The binder, an antibody Fv, covered a largely helical, glutamate-rich face of large ribosomal subunit protein uL10 from Natranaerobius thermophilus. All structures and outcomes here came from computer prediction, and real binding may differ.

Target: MKKTRQEKERMVEELTEKLSQAESAVLVDYRGLDVAQMNELRRQLGDSNVDFKVVKNTLTSIAAENAGIDEINQYLEGPVGIAFGYDDPVVPAKILNDFSKENEELEFKAAILGESVVGEEKVKNLAKLPSREELLGKVAGTFQAPIAGFAGACQGIIRKFVYAVDAVRQEKEDAS

Starting binder: VH: EVQLVQSGAEVKKPGASVKVSCKASGYTLTFGLMYWVRQAPGQGLEWIGEIILYRGRANFNEKFKSRATLTVDTSTSTAYLELSSLRSEDTAVYYCARKMTTDYWGQGTLVTVSS VL: DIQMTQSPSSLSASVGDRVTITCKASQNINNNLAWFQQKPGKAPKGLIYSASFLQSGVPSRFSGSGSGTDFTLTISSLQPEDFATYYCQQRYGRRSTFGQGTKVEIK

Modelled complex:
């Protein structure tokens, strides 16, 4: 009937760790997906080392606050699944976006980028950015000679994203 | 079982600093949040600040921002509040706390500031 | 910062009474509110998290309700051990705040 305090605390600790360590996390509403669709989603995410969990909103709210991501709470309504990316920040959003094209029941709610929370519109924009792997592949296939110039231009978009996250961190450090 | 054990009572003179420790057991200080609260004699609870353990980032009540420092030593599982430029109105019981589905509180540390 | 105003600041009640305490936030804090009980000489004890969820080991006579800006703690049938001071705390923003407290005294 009810979970023990220890079980709930383990869930909060696990979610706190995942939210703290993730480069990005994407929140989705998965209502209407059947078991086969969910299994396929989990497989595609797993192939790219994206961790996916269906979560309990009250426990996730505590974990998010404990990880310093308090703006997420407004998005913790109804069924919520979270895709955690620990490497490339755009990969979770890209996989979920591609999946949603053939599985319209899947809807974006928000994304967490470091300590910043962005809404559905910006998540879709994040999904359109090239992954690191895609950028390296495009450079190799497009130009054989001056690869550095092309790679530098593409990486500027990623660096602007990283600098935005770092600038938010610096502002918080100055406030302490 | 989560337990928070704080350092003992302190008596300080105005202008001095105090460093209150909060040792955790049954709880790692790598992830999560630790917050600090004080209570002056006969008064209510006053939130001082919090530290996000993984990032080492602290947030403070504006009142304490210039005088308070929050740190953690993961090797000893101990969190610290340091409050500088003490005044008589800083006389209070200082608590550390951690939130889960249950809030865990230290036993409190009385800091008395008097001439 | 988000201001938290409790009402009343104190009340007198008898064992068996229904007691209600309100907490008003200066802005929308969704359901990010906790309630605490504190007895003299003791650390605060958590009662309610996320506005309405009982913490483990808290008697069912305690209940919390509300969202947004207006929140209520209710004790359905006051017991001798419930005479204490009660605090709300908002956990919505990066800077948490407590209400000023409500002292529940024996009549």
């Amino acid at each position: 009937m009810k979970k023990t305090r220890q079980e709930k605390e383990r869930m909060v600790e696990e979610l706190t760790e995942k939210l703290s360590q993730a480069e990005s996390a994407v929140l989705v509403d998965y209502r209407g997906l059947d078991v086969a669709q969910m299994n396929e989603l989990r497989r595609q995410l797993g192939d790219s080392n994206v961790d996916f969990k269906v979560v309990k909103n009250t426990l996730t709210s505590i974990a998010a606050e404990n990880a310093g991501i308090d703006e997420i709470n407004q998005y913790l309504e109804g069924p919520v699944g979270i895709a955690f990316g620990y490497d490339d920040p755009v990969v979770p959003a890209k996989i979920l976006n591609d999946f949603s094209k053939e599985n319209e029941e899947l809807e974006f709610k928000a994304a967490i980028l470091g300590e910043s929370v962005v809404g559905e519109e910006k998540v879709k924009n994040l999904a359109k950015l090239p992954s690191r792997e895609e950028l390296l592949g495009k450079v190799a296939g497009t130009f054989q000679a001056p690869i550095a110039g092309f790679a530098g231009a593409c990486q500027g978009i990623i660096r602007k994203f990283v600098y935005a996250v770092d600038a938010v961190r610096q502002e918080k450090e100055d406030a302490s | 079982e989560v337990q928070l054990v704080q350092s003992g009572a302190e008596v300080k003179k105005p202008g001095a600093s105090v460093k209150v420790s909060c040792k955790a057991s049954g709880y790692t200080l790598t992830f999560g949040l630790m917050y600090w609260v004080r209570q002056a004699p006969g008064q209510g609870l006053e939130w001082i600040g919090e530290i996000i353990l993984y990032r080492g980032r602290a947030n403070f009540n504006e009142k304490f921002k210039s005088r308070a420092t929050l740190t953690v030593d993961t090797s000893t599982s101990t969190a610290y509040l340091e409050l500088s430029s003490l005044r008589s109105e800083d006389t209070a019981v200082y608590y550390c706390a951690r939130k889960m589905t249950t809030d865990y509180w230290g036993q409190g540390t009385l800091v008395t500031v008097s001439s | 910062d988000i201001q938290m105003t409790q009402s009343p600041s104190s009340l007198s009640a008898s064992v068996g009474d229904r007691v209600t305490i309100t907490c008003k936030a200066s802005q929308n804090i969704n359901n990010n509110l906790a309630w605490f009980q504190q007895k003299p000489g003791k650390a605060p004890k958590g009662l309610i998290y996320s506005a309405s969820f009982l913490q483990s080991g808290v008697p069912s006579r305690f209940s919390g309700s509300g969202s947004g800006t207006d929140f209520t703690l209710t004790i359905s049938s006051l017991q001798p051990e419930d005479f204490a001071t009660y605090y709300c705390q908002q956990r919505y923003g990066r800077r948490s705040t407590f209400g000023q407290g409500t002292k529940v005294e024996i009549k």

Binder residues carry the prefix H: or L: for the heavy or light chain, each numbered sequentially, while target residues have no prefix.

Predicted binding held with L:G93E. The CDR-L3 glycine had only grazed D70, and the glutamate found no lasting partner. The swap was not kept.

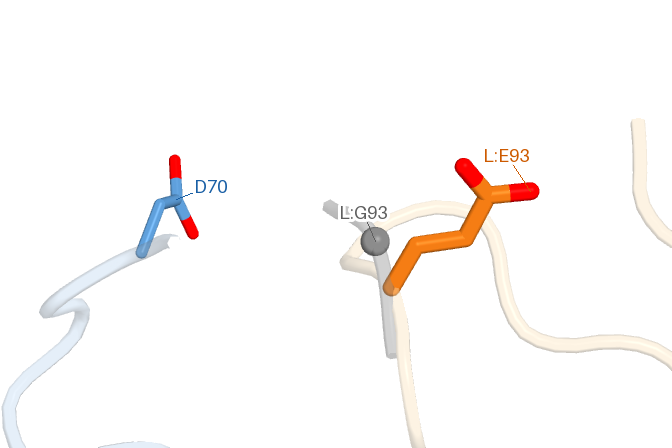
L:G93E near D70, with the old side chain gray, the new one orange and the target's residues blue. Each close-up shows one of several predicted models, with close polar atoms joined by dashes; a bond that most other predictions lack is treated as absent in the text.

The L:F53Y variant was expected to bind about as well as the starting design. Both rings rested against T58, and the added hydroxyl gave this CDR-L2 position no new bond. Phenylalanine stayed.

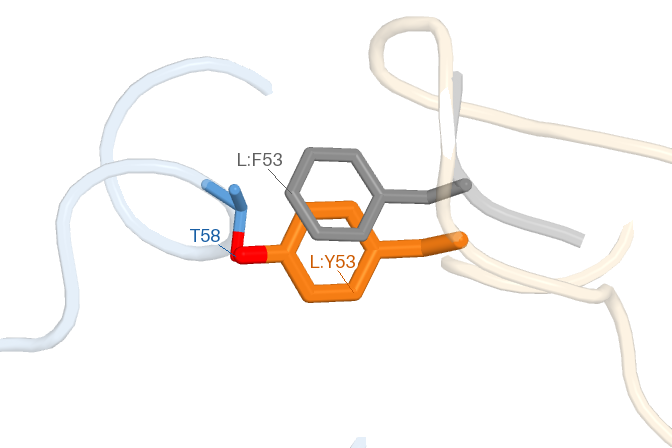
L:F53Y beside T58.

Swapping in H:Y54P made a stronger binder in the model. Like tyrosine, the CDR-H2 proline lay against S20 and Q21, but the binder shifted. The H:G32 backbone now hydrogen-bonded to S20, H:R55 bonded to the backbone of A22, and H:F31 traded Q21 for T16, while some packing on N66 and A67 was lost. A compact, rigid residue may have let the loops settle more snugly. This became the best design so far.

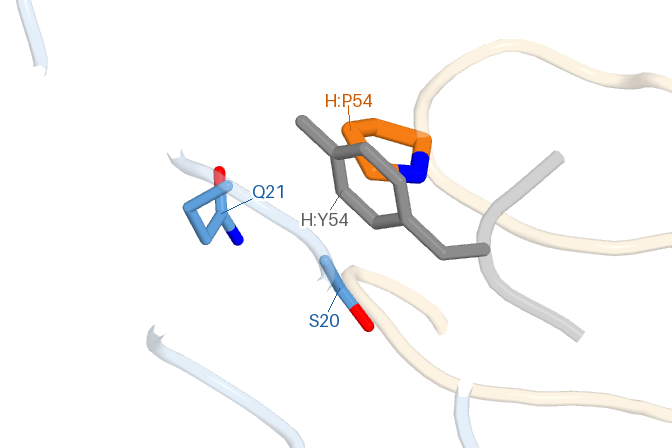
H:Y54P with S20 and Q21.

Predicted binding worsened sharply with H:T101R. The CDR-H3 threonine had packed against E9 and V12. Arginine did so too and formed a salt bridge with E9, but it brought its positive charge close to K8, and the H:G32 bond to S20 disappeared. A long, positive side chain seemed a poor fit here.

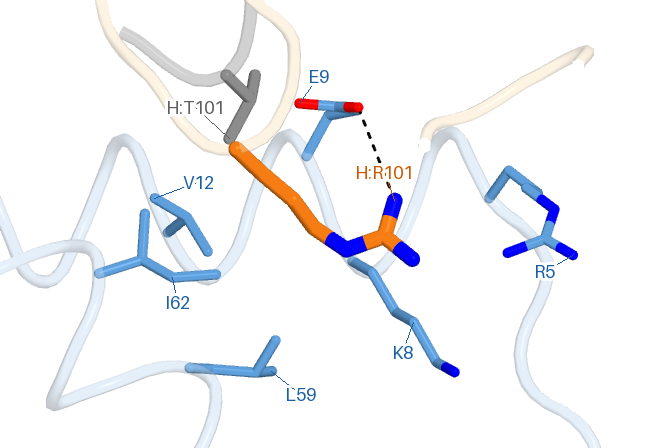
H:T101R among R5, K8, E9 and V12.

The variant combining H:F31Q, H:I52V, H:R55L and L:N32G was expected to bind far less avidly than the best design so far. The model could not place it reliably. The original residues had supplied an aromatic ring against E13, T16 and E17, packing at G68, polar bonds to A22 and E23, and a hydrogen bond to D70, respectively. No single swap could be blamed.

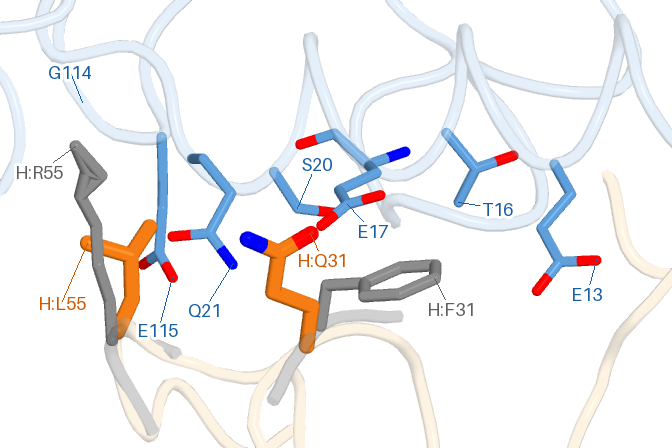
H:F31Q and H:R55L laid onto the earlier pose, near E13, T16, E17, G114 and E115.

Swapping in L:R94Y left a weaker predicted binder. The CDR-L3 arginine had formed salt bridges with E71 and E173, despite lying near R169. Tyrosine packed and hydrogen-bonded with E71, but a neutral ring probably could not replace the attraction to this acidic patch.

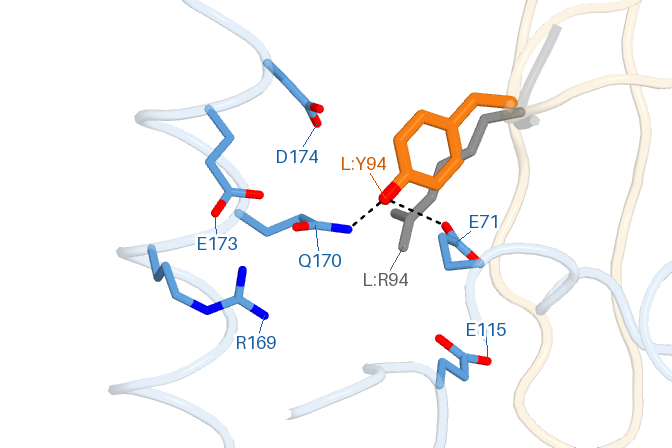
L:R94Y near E71, R169 and E173.

Computed binding improved with H:L33I, H:T101V, L:N32R and L:L54W together. In CDR-L1, asparagine had touched E65 and hydrogen-bonded to D70, whereas arginine formed salt bridges with both and bonded to N73. In CDR-H1, H:I33 packed against N66, which leucine had only brushed. H:V101 kept threonine's contacts with E9 and V12, and L:W54 remained at the fringe near R5. The new charge pairing was a plausible contributor, though no swap was tested alone. All were carried forward in the new best design so far.

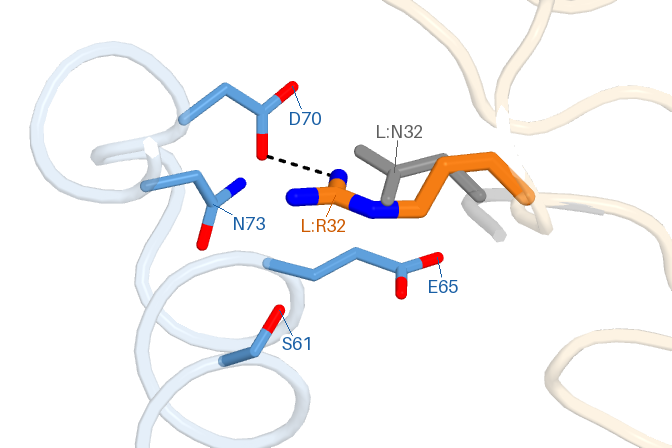
L:N32R with S61, E65, D70 and N73.

The H:M100V variant was expected to bind less avidly than that design. Valine, like methionine, packed against E13 from CDR-H3. Its backbone bonded to N66, and H:R98 gained a salt bridge with E13, but H:G32 lost its bond to S20. Branching close to the backbone may have nudged the neighboring loop.

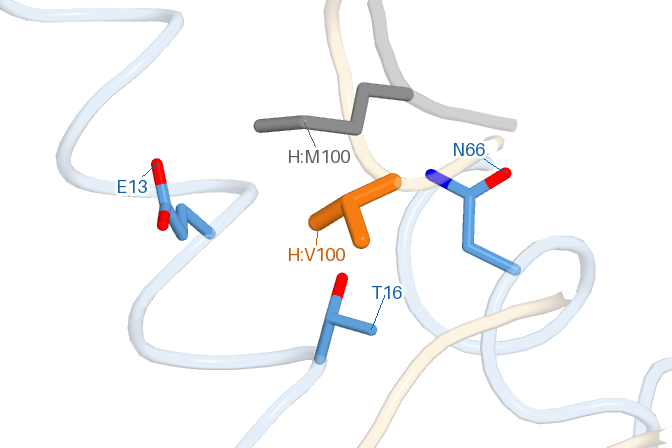
H:M100V with E13, T16 and N66.

Swapping in H:T102D weakened the modelled binding. The CDR-H3 threonine had hardly reached R5 or E9. Aspartate paired with R5 but sat near the like charge of E9, and the backbone bonds from H:T30 to Q21 and H:G32 to S20 were lost. These costs apparently outweighed the salt bridge.

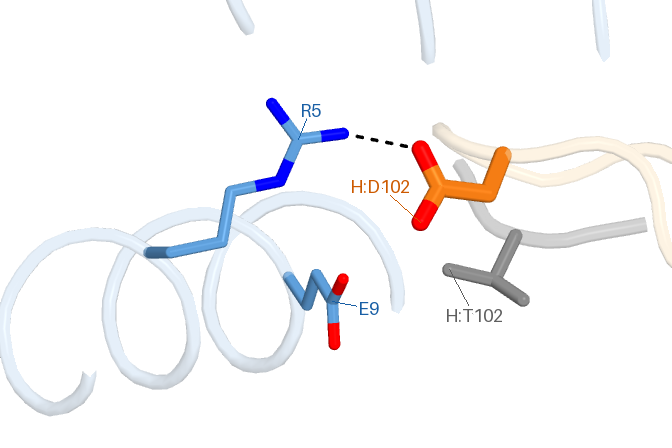
H:T102D near R5 and E9.

Predicted binding fell steeply with H:G32S, H:I33W, H:V101I and H:T102F. Each swap added bulk, and the binder moved. H:S32 had no stable contact where glycine had bonded to S20, H:W33 met Q21 instead of N66, and H:I101 and H:F102 lay against R10, away from the former site at E9. Crowding was a likely cause, though its source could not be assigned from this design.

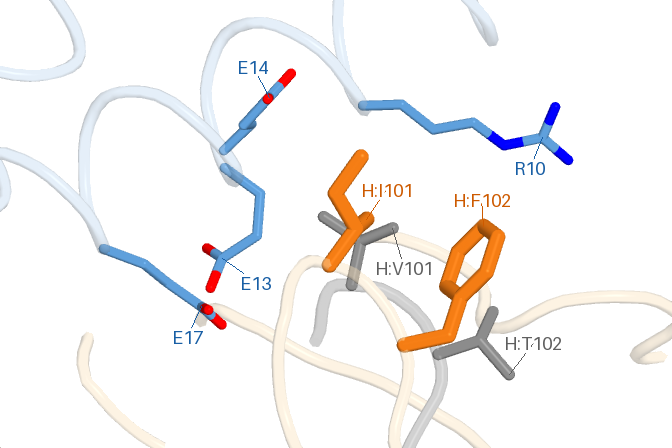
H:V101I and H:T102F near R10, E13, E14 and E17, with the old binder laid onto the new pose.

The variant with H:G32S alone was expected to bind far less avidly than the best design so far. No dependable pose emerged, so this swap by itself could have accounted for the preceding outcome. Glycine has no side chain and permits unusual backbone angles, and either property may have let CDR-H1 approach S20.

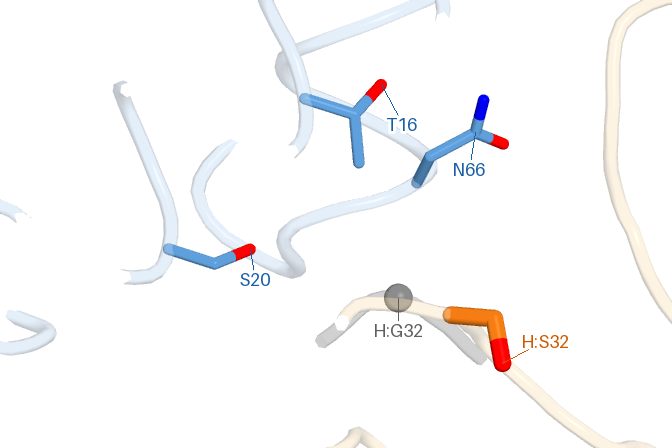
H:G32S near T16, S20 and N66.

Swapping in H:L53V, H:R55Q, H:K99R and H:V101I left a much weaker predicted binder. H:V53, like leucine, scarcely touched S20. H:Q55 kept arginine's bond to the S20 backbone but gave up A22, G114 and E115. H:R99 preserved lysine's salt bridge with E65 and bonded to N66, while H:I101 extended valine's packing to K8. The H:G32 bond to S20 vanished again, but the damage could not be traced to one swap.

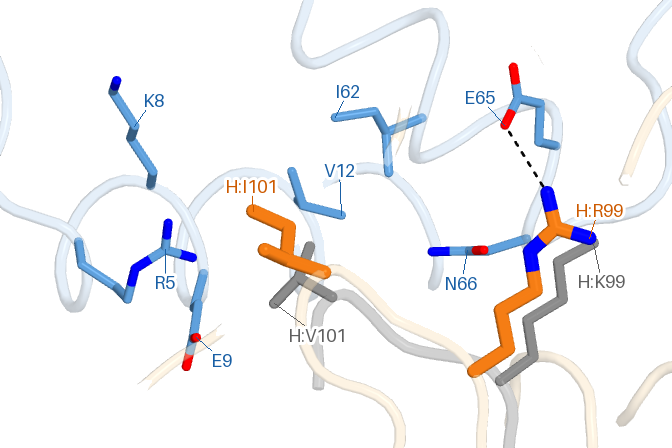
H:V101I and H:K99R among K8, E9, V12, E65 and N66.

Computed binding held with L:G93Y. Where glycine had no stable contact, tyrosine hydrogen-bonded to E71, R169 and E173. The contacts did not explain why this brought no gain, and glycine was retained.

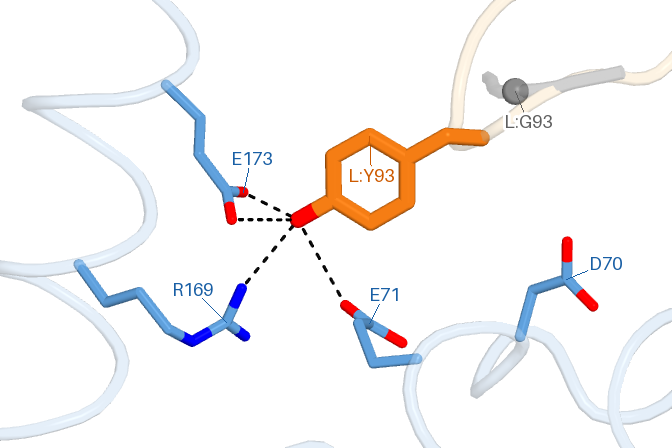
L:G93Y with E71, R169 and E173.

The H:M100S variant was expected to bind more avidly than the best design so far, and it took that place. Serine gave up methionine's packing and only skimmed E13 and N66, while H:R98 formed a salt bridge with E13. Valine had also allowed that bridge, so it could not be the whole explanation. Serine, however, preserved the H:G32 bond to S20, suggesting that a small polar residue made room without disturbing CDR-H1.

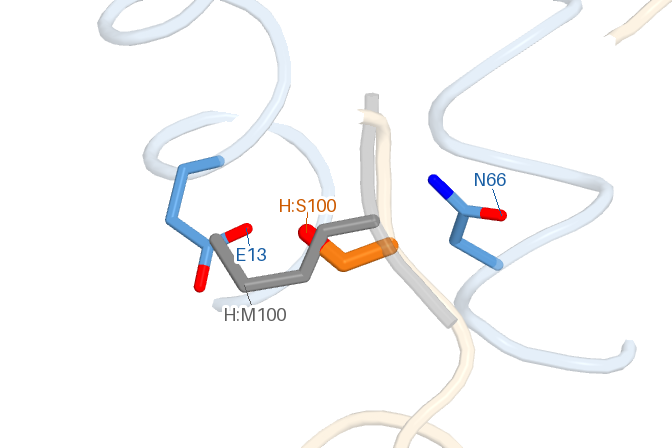
H:M100S near E13 and N66.

Swapping in H:V101R made a far weaker binder in the model. Arginine kept valine's packing against E9 and V12 but approached the positive R5, and L:R32 lost a bond to the backbone of S61. As with H:T101R, repulsion from a basic neighbor on this helix was a likely cause.

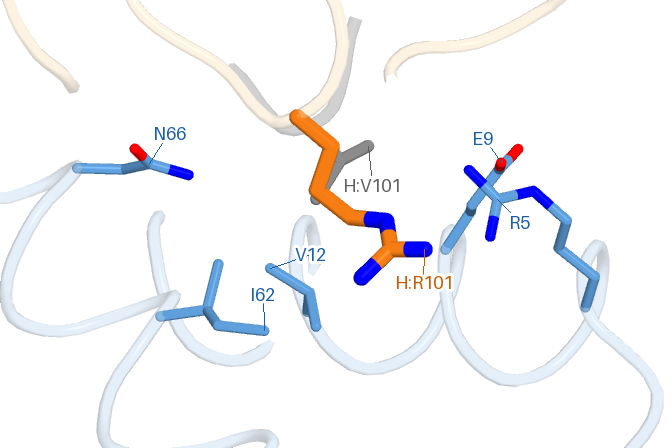
H:V101R among R5, E9 and V12.

Predicted binding worsened greatly with H:I33L, H:S100Y, L:R32H and L:S56A. Histidine hydrogen-bonded to E65 and N73 but lacked arginine's salt bridges with E65 and D70. H:Y100 packed and bonded with E13, which H:R98 no longer paired with. H:L33 added a backbone bond to N66 but left A67, and L:A56 stayed as peripheral as serine. The backbone bonds to S20 and Q21 were also lost. Reduced charge and added bulk may both have contributed.

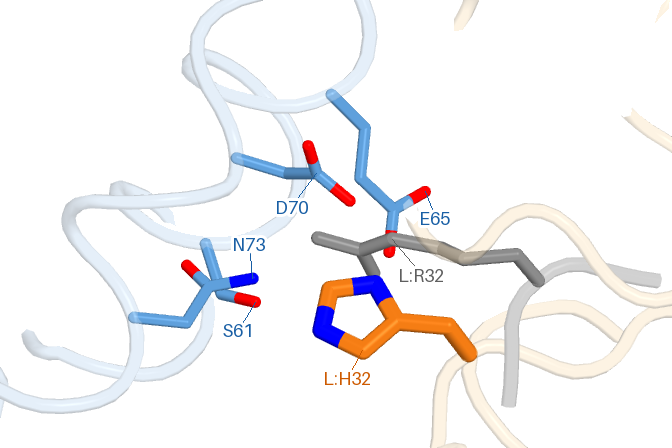
L:R32H with S61, E65, D70 and N73.

The best design overall carried H:L33I, H:Y54P, H:M100S, H:T101V, L:N32R and L:L54W. It had a confidently modelled interface and was predicted to bind far better than the starting design.

Final binder: VH: EVQLVQSGAEVKKPGASVKVSCKASGYTLTFGIMYWVRQAPGQGLEWIGEIILPRGRANFNEKFKSRATLTVDTSTSTAYLELSSLRSEDTAVYYCARKSVTDYWGQGTLVTVSS VL: DIQMTQSPSSLSASVGDRVTITCKASQNINNRLAWFQQKPGKAPKGLIYSASFWQSGVPSRFSGSGSGTDFTLTISSLQPEDFATYYCQQRYGRRSTFGQGTKVEIK

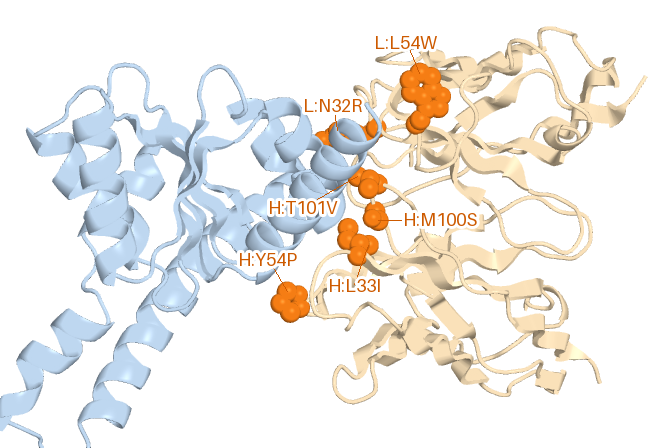
The final complex, with the target pale blue, the binder pale orange and the side chains that differ from the start as orange spheres.

Against this target, the predictions favored a close backbone approach to S20 and Q21, with glycine at H:32, proline at H:54 and the ring of H:F31 lying along E13, T16 and E17. Loss of the H:G32 bond to S20 accompanied many of the setbacks. The favored design met acidic residues with positive side chains: H:R98 at E13, H:K99 at E65, H:R57 at E115, L:R32 at E65 and D70, and L:R94 at the acidic patch around D174. H:R55 bonded to the target's backbone at A22. Nonpolar contact came from H:I33 at N66 and A67, H:I52 at G68 and L:Y49 at I62, while CDR-H3 did best with a small serine at H:100 and a compact valine against E9 and V12 at H:101.

The predictions disfavored even a serine at H:32, valine at H:100, arginine at H:101, aspartate at H:102 and loss of the charge at L:94. The swaps tried at L:53 and L:93 made little difference. On this surface, an added salt bridge or hydrogen bond was no guarantee of better predicted binding, particularly when it came with a nearby like charge or a disturbed CDR-H1.